# Tuning a minibinder against an HTH cro/C1-type domain

The target is an HTH cro/C1-type domain-containing protein from Pseudomonadota.

Target sequence: MNTRYPLKTLSQLRPLLVGFRKKQGLTQKEVSARLGVTQQTYARLEANPETASIERLFRVFNVLGIEMTLCETQAAESDAPARDDSPARREAW

Starting minibinder: SPEDEERFLIVLLIVADWVDDFEGGLVDREKAIAGLREVLEENRGRAFYRILRRIIQQAIRYIRSQ

Modelled complex:
Amino acid sequence: MNTRYPLKTLSQLRPLLVGFRKKQGLTQKEVSARLGVTQQTYARLEANPETASIERLFRVFNVLGIEMTLCETQAAESDAPARDDSPARREAW
Amino acid sequence: SPEDEERFLIVLLIVADWVDDFEGGLVDREKAIAGLREVLEENRGRAFYRILRRIIQQAIRYIRSQ
């Protein structure tokens, strides 16, 4: 049975990577050896994964047994156009 | 140096992770101590080496007391 974790913000990545690594019974040193990098290089990625390239993250996912799945977001309950035309929202862009 | 400061912060996170792995049962006492000693040796010659040694010695004392 595979547990699915919705990834809503990039800040969720660090605790997920740490959690999956420990679930696999792997130290940072062991993960780094499998990636062919130093422990410091891996620890840097694990501490700030939002700054890593997608390519590096996929390599980490493979080592940790993580599968990334992209899903369409669930539509709102209605087709209601809660469009916000406020000037403040437009100015933010 | 800014490079040494960033390296020191990451090394401290590595030390914390060894202690956490020991506390969570992922590694036994002997493996945690060996891991911490390796971290210290890998940073011999760095400006922060002496303070890192003190921190790692305290972590080892803690692990031995458990």

However plausible they look, the structures and binding effects described here are all computed predictions, and none has been measured.

## The binder's helices near target A47, K29 and E30

Round 1. When you put L13I into the binder, predicted affinity for the target falls. L13 sits on the binder's first helix and only grazes target A47, as does the isoleucine that replaces it, so the contacts do not explain the loss. One possibility is that isoleucine, which branches close to the backbone, suits the helix less well. The starting design remains the running best.

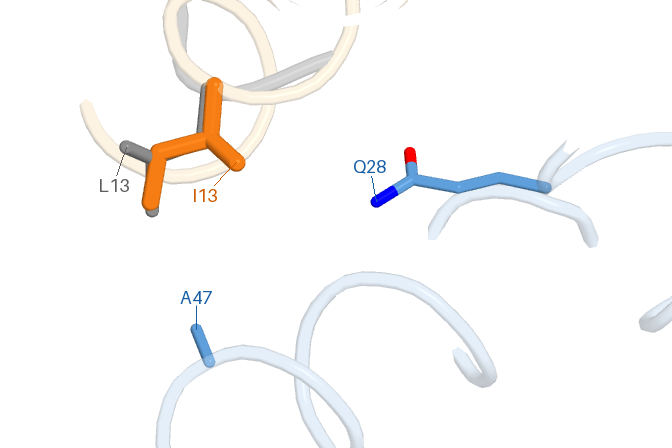
L13I near target Q28 and A47, with the old side chain in gray, the new one in orange and target residues in blue. Each close-up shows one of several predicted models, with close polar atoms joined by dashes; the text follows the consensus of the predictions, so the two can differ.

Round 2. When E38Y is introduced, the modelled complex is much weaker. On the binder's second helix, E38 forms a salt bridge with target K29. Tyrosine replaces that negative charge with a bulky neutral ring, and the variant cannot be placed reliably on the target. The lost charge pairing probably contributes, and E38 stays.

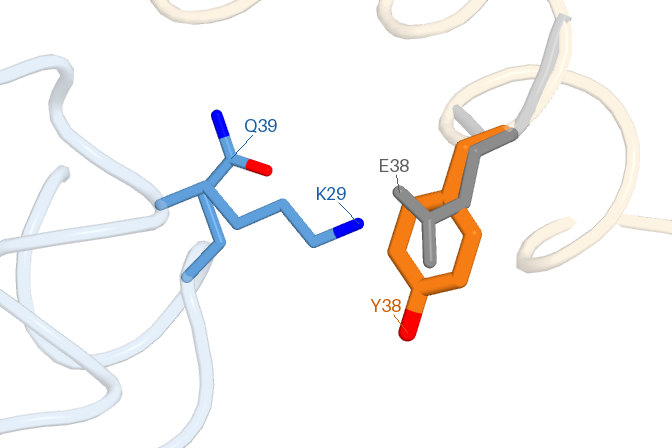
E38Y laid onto the earlier design's pose, with target K29 and Q39.

Round 3. Introducing K31E into the binder increases its predicted affinity. K31, also on the second helix, makes a salt bridge with target E30, whereas the new glutamate puts like charges side by side. These contacts would suggest a loss and cannot account for the gain. A more negative binder may simply suit a site rich in lysine and arginine. K31E is carried forward.

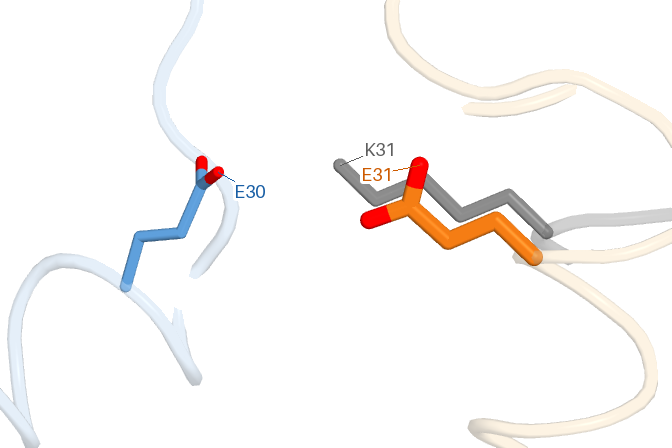
K31E beside target E30.

Round 4. G35N is predicted to make the binder more potent at binding the target than the running best. Glycine at this second-helix position has no lasting contact with the target, while asparagine hydrogen-bonds to target K29. Binder W18 also gains a contact with target Q39. Both additions plausibly help, and G35N joins K31E in the running best.

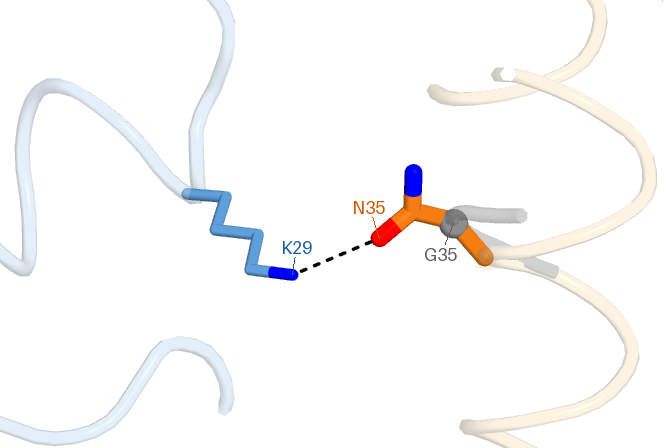
G35N beside target K29.

## The central contact, the loop and the partners of target K29

Round 5. When you put I14P into the binder, computed affinity falls sharply. I14, midway along the first helix, rests against target Q39, Q40 and A43. Proline keeps those contacts, but its neighbors shift: binder L13 settles against target A43 and A47, while binder R7 loses its packing with target Q40, binder I10 leaves target A43, and binder D17 loses a salt bridge to target K22. Proline lacks the backbone hydrogen-bond donor that a helix relies on, so distortion is a likely cause. I14 stays.

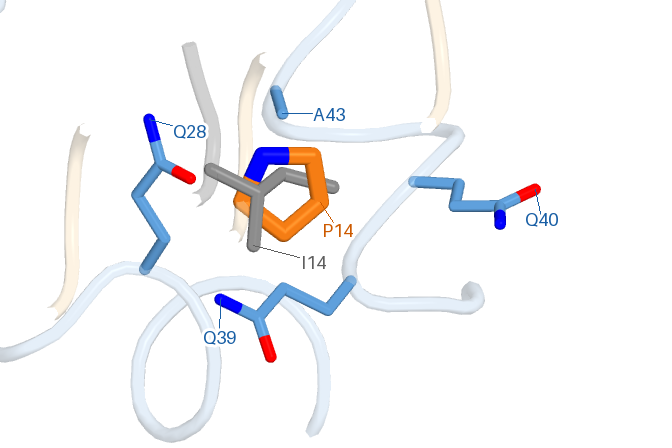
I14P with target Q28, Q39, Q40 and A43.

Round 6. When L26A is introduced, the complex is predicted to be weaker. The binder's L26 lies in the loop between its first two helices and leans on target G25, which the shorter alanine hardly reaches. Glycine leaves the target's backbone exposed, and it may take a larger nonpolar side chain to cover it. The leucine is kept.

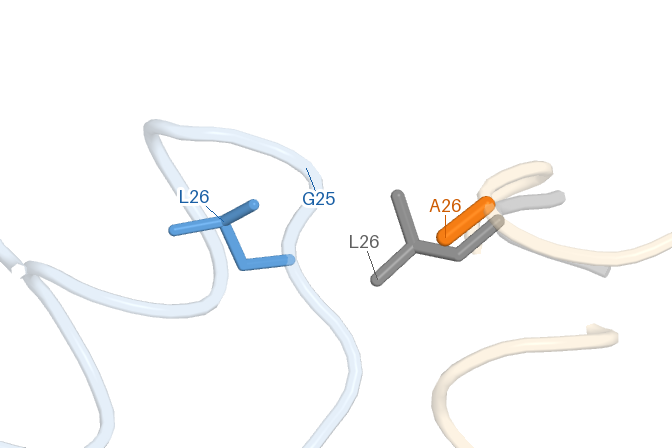
Binder mutation L26A with the target's G25 and L26.

Round 7. Introducing E38A into the binder decreases its expected affinity. The salt bridge to target K29 disappears, and alanine makes no consistent contact in its place. Because alanine is comfortable in a helix, the missing charge is a likelier cause than a damaged fold. The running best is unchanged.

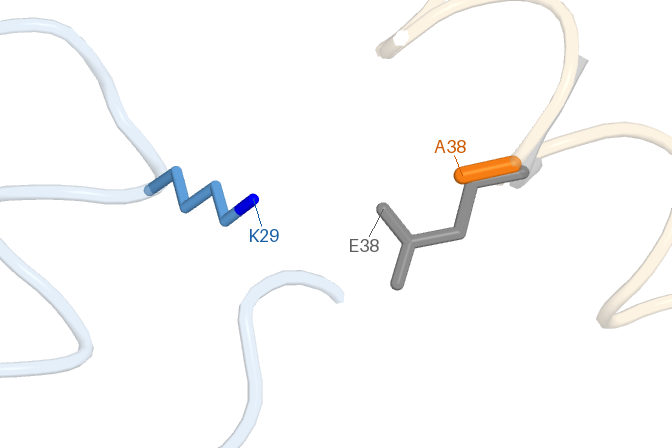
E38A beside target K29.

Round 8. N35R is predicted to leave the binder less potent at binding than the running best. Binder N35 hydrogen-bonds to target K29, while arginine only brushes it. An asparagine oxygen can accept a hydrogen bond from lysine, but arginine is another positively charged donor, which probably makes it a poor partner. Binder R7 also loses its packing against target Q40. N35 stays.

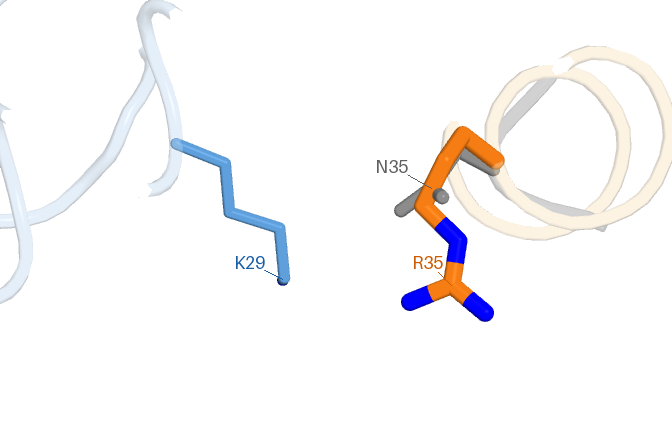
N35R beside target K29.

## Along the first helix and across to the second

Round 9. When you put D17L into the binder, predicted affinity drops steeply. D17, on the first helix, forms salt bridges with target R21 and K22 and lies against target Q28, although it is also near the like charge of target E46. With leucine, no trustworthy binding arrangement emerges. The attraction to the basic pair seems to outweigh any repulsion, and the aspartate is retained.

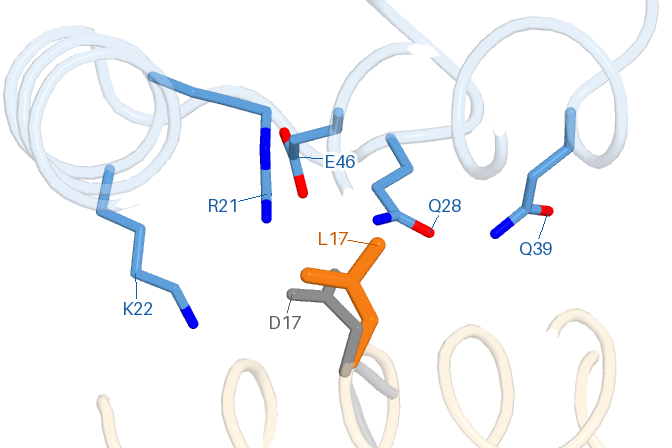
D17L laid onto the earlier design's pose, with target R21, K22, Q28, Q39 and E46.

Round 10. When I14D is introduced, the computed complex is far weaker. Where isoleucine fits against target Q39, Q40 and A43, aspartate only skims target Q28 and A43. Packing is also lost between binder R7 and target Q40, binder D17 and target Q28, and binder W18 and target K29. Taken with the proline result, this suggests that the position needs nonpolar bulk on a regular helix. I14 is kept.

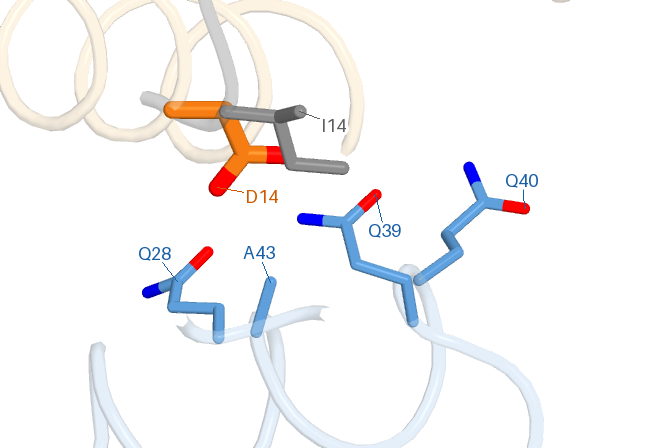
I14D with target Q28, Q39, Q40 and A43.

Round 11. Introducing E6L into the binder greatly decreases its modelled affinity. E6, near the start of the first helix, makes a salt bridge with target R44. Leucine cannot supply that pairing, and the variant's placement is too uncertain for its contacts to be read. The glutamate may anchor this end of the helix, and it stays.

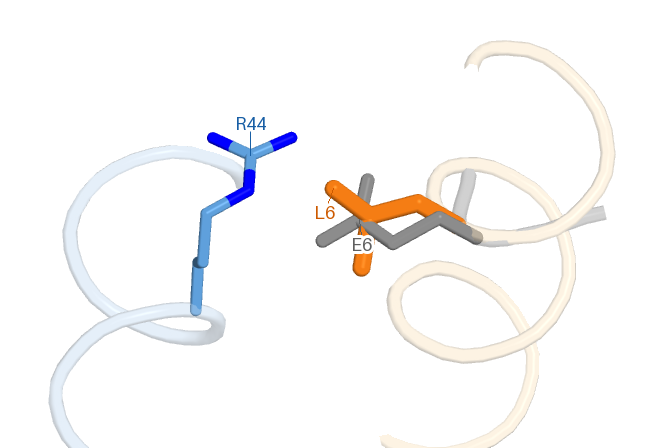
E6L laid onto the earlier design's pose, with target R44.

Round 12. E38Y, now made alongside E31 and N35, is predicted to render the binder far less potent at binding than the running best. The salt bridge to target K29 is lost, and tyrosine finds no steady partner on the target. The penalty exceeds that of alanine, hinting that the ring carries a cost beyond the missing charge, though the contacts do not show what it is. E38 remains.

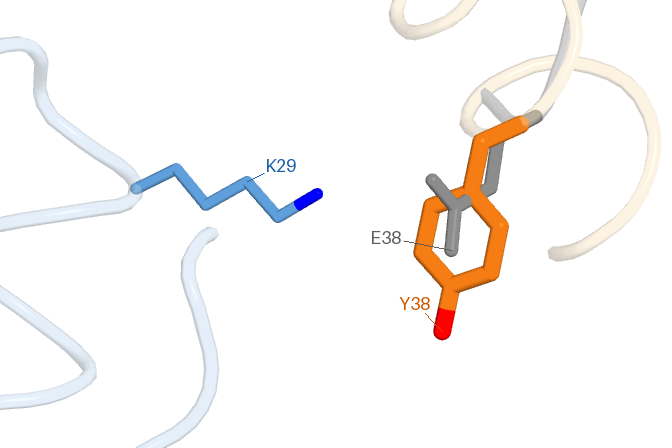
E38Y beside target K29.

## Around target R44 and the other basic residues

Round 13. When you put I10E into the binder, expected affinity falls a long way. I10, on the first helix, nestles against target A43 and R44. Glutamate keeps touching R44 and even forms a salt bridge with it, but gives up A43. Meanwhile, binder E6 loses its own bridge to target R44, binder R7 its packing with target Q40, and binder D17 its bridge to target K22. The new charge pair appears to displace an existing one while sacrificing nonpolar contact. I10 stays.

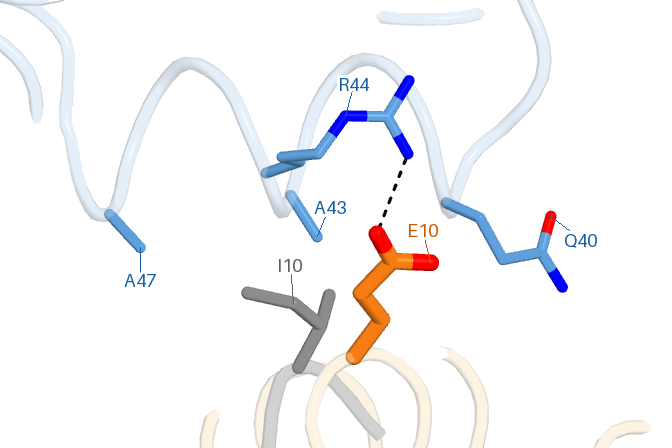
I10E with target Q40, A43, R44 and A47.

Round 14. When I10W is introduced, the predicted complex is much weaker. Tryptophan lies against target R44 but lacks isoleucine's contact with target A43. Binder E6, R7 and D17 lose the same interactions as with I10E. Hydrophobic character alone does not seem sufficient, and the large ring may keep the helix from seating properly. The mutation is dropped.

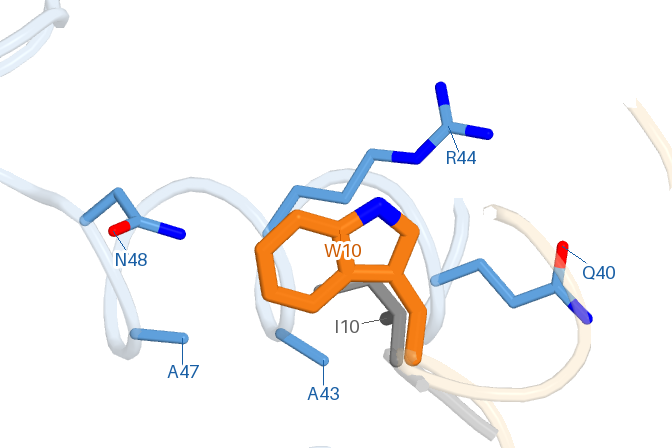
I10W with target Q40, A43, R44, A47 and N48.

Round 15. Introducing E38K into the binder sharply decreases its computed affinity. In place of the salt bridge to target K29, one lysine now faces another. Turning attraction into repulsion would explain why this mutation costs more than removing the charge with alanine. The running best keeps E38.

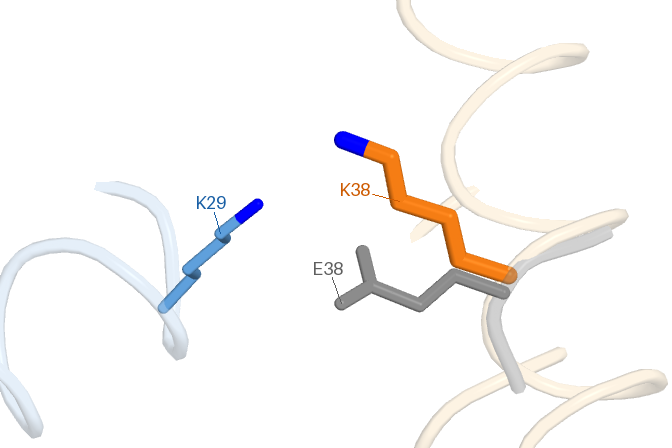
E38K beside target K29.

Round 16. D21S is expected to make the binder much less potent at binding than the running best. D21, near the end of the first helix, forms salt bridges with target R21 and K22. Serine is polar but uncharged, and the variant settles into no dependable position on the target. As at binder position 17, the basic pair appears to call for a negative charge. D21 is retained.

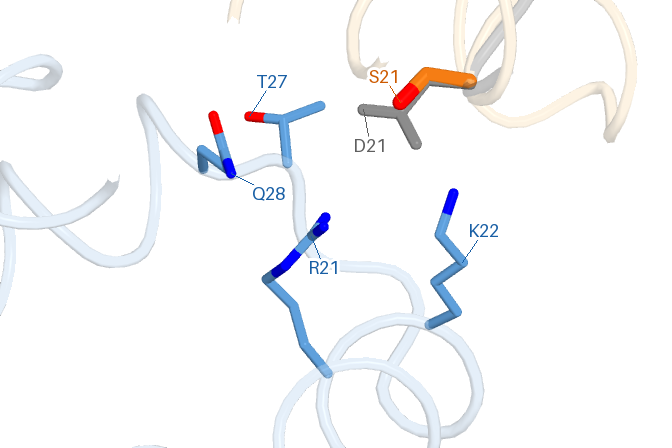
D21S laid onto the earlier design's pose, with target R21, K22, T27 and Q28.

Round 17. When you put I10F into the binder, modelled affinity falls steeply. Isoleucine sits against target A43 and R44, whereas the phenylalanine variant yields no reliable complex to inspect. Together with the glutamate and tryptophan results, this points to a spot that favors a compact aliphatic side chain. I10 stays.

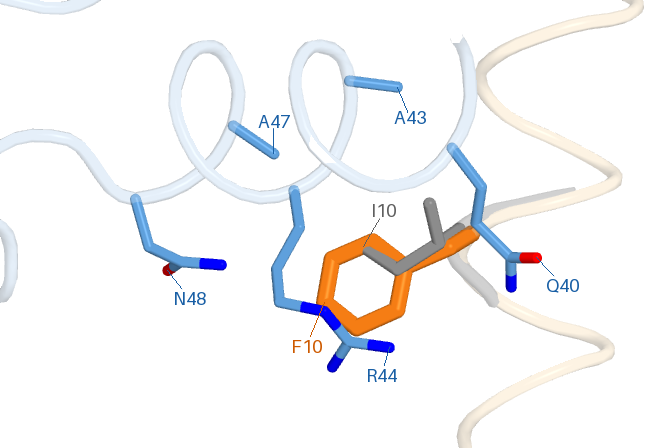
I10F with target Q40, A43, R44, A47 and N48.

Round 18. When R7D is introduced, the complex is predicted to be tighter. R7, early in the first helix, lies against target Q40 and hydrogen-bonds to it. Aspartate trades those contacts for a salt bridge with target R44. Unlike I10E, this mutation leaves binder E6 paired with the same arginine and preserves the nonpolar contacts of binder I10, which may be why an extra acid helps here. R7D enters the running best.

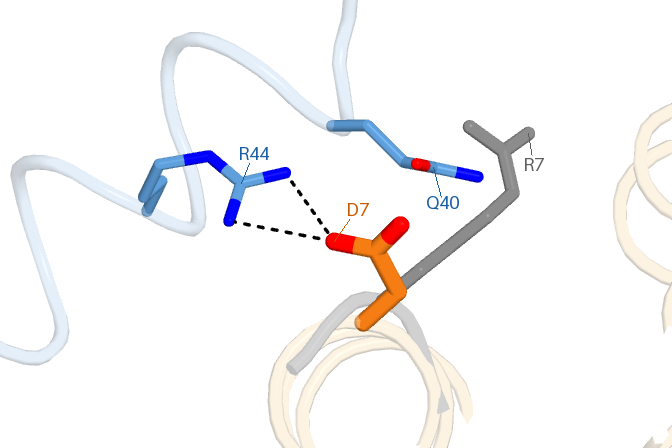
R7D with target Q40 and R44.

Round 19. Introducing E38D into the binder leaves its predicted affinity about the same. The shorter aspartate makes only glancing contact with target K29, where glutamate forms a salt bridge. Since alanine, tyrosine and lysine all fare worse, a negative charge in this area may matter more than the exact bridge. With no clear gain, the running best keeps E38.

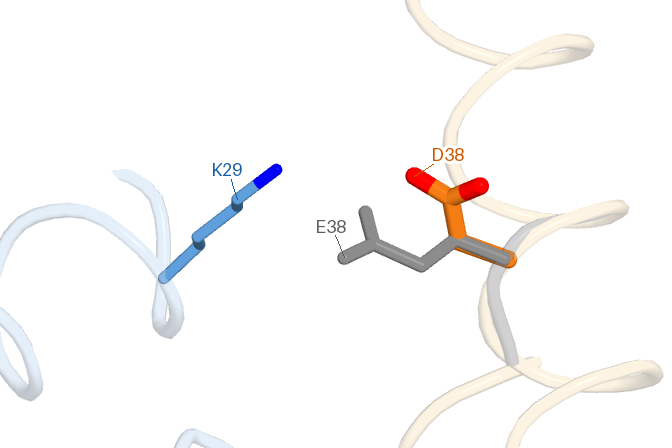
E38D beside target K29.

## The whole interface

The best design overall carries R7D, K31E and G35N. It is predicted to bind far better than the starting minibinder, and its interface is modelled with confidence.

Final minibinder: SPEDEEDFLIVLLIVADWVDDFEGGLVDREEAIANLREVLEENRGRAFYRILRRIIQQAIRYIRSQ

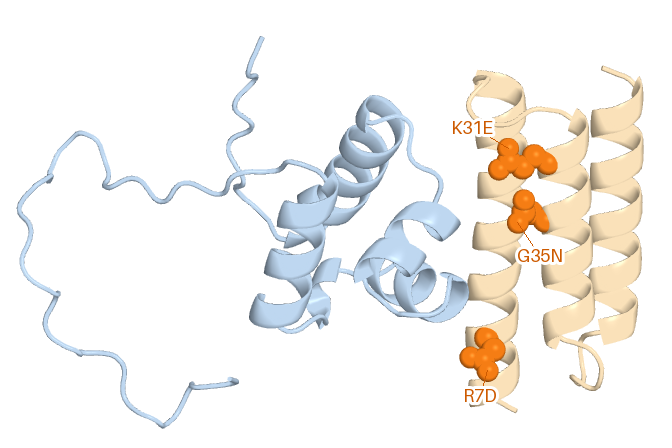
The final complex, with the target in pale blue, the binder in pale orange and the side chains changed by R7D, K31E and G35N as orange spheres.

The predictions favor a binder that offers acidic side chains to the target's basic residues, on either side of a compact nonpolar center. At one end of the first helix, binder E6 and D7 pair with target R44. At the other, binder D17 and D21 pair with target R21 and K22. Between them, isoleucines at binder positions 10 and 14 cover the surface around target A43, and they are preferred over every replacement tried.

Around target K29, the predictions favor a hydrogen-bond acceptor such as asparagine at binder position 35 and either acidic residue at position 38. They also prefer leucine to alanine in the binder's loop, over target G25. Glutamate at binder position 31 and leucine at position 13 are favored for reasons the contacts leave open. In the final model, binder W18 rests against target T27, K29 and Q39, and binder D20 pairs with target K22, but neither position is tested by mutation.

The changes to avoid, on these predictions, are removing the acids at binder positions 6, 17, 21 and 38, placing positive charges opposite target K29, putting aromatic rings at binder positions 10 or 38, and interrupting the first helix with proline. Added negative charge is favored only in certain places: it helps at binder positions 7 and 31, but carries a large predicted cost when it replaces the isoleucine at position 10 or 14.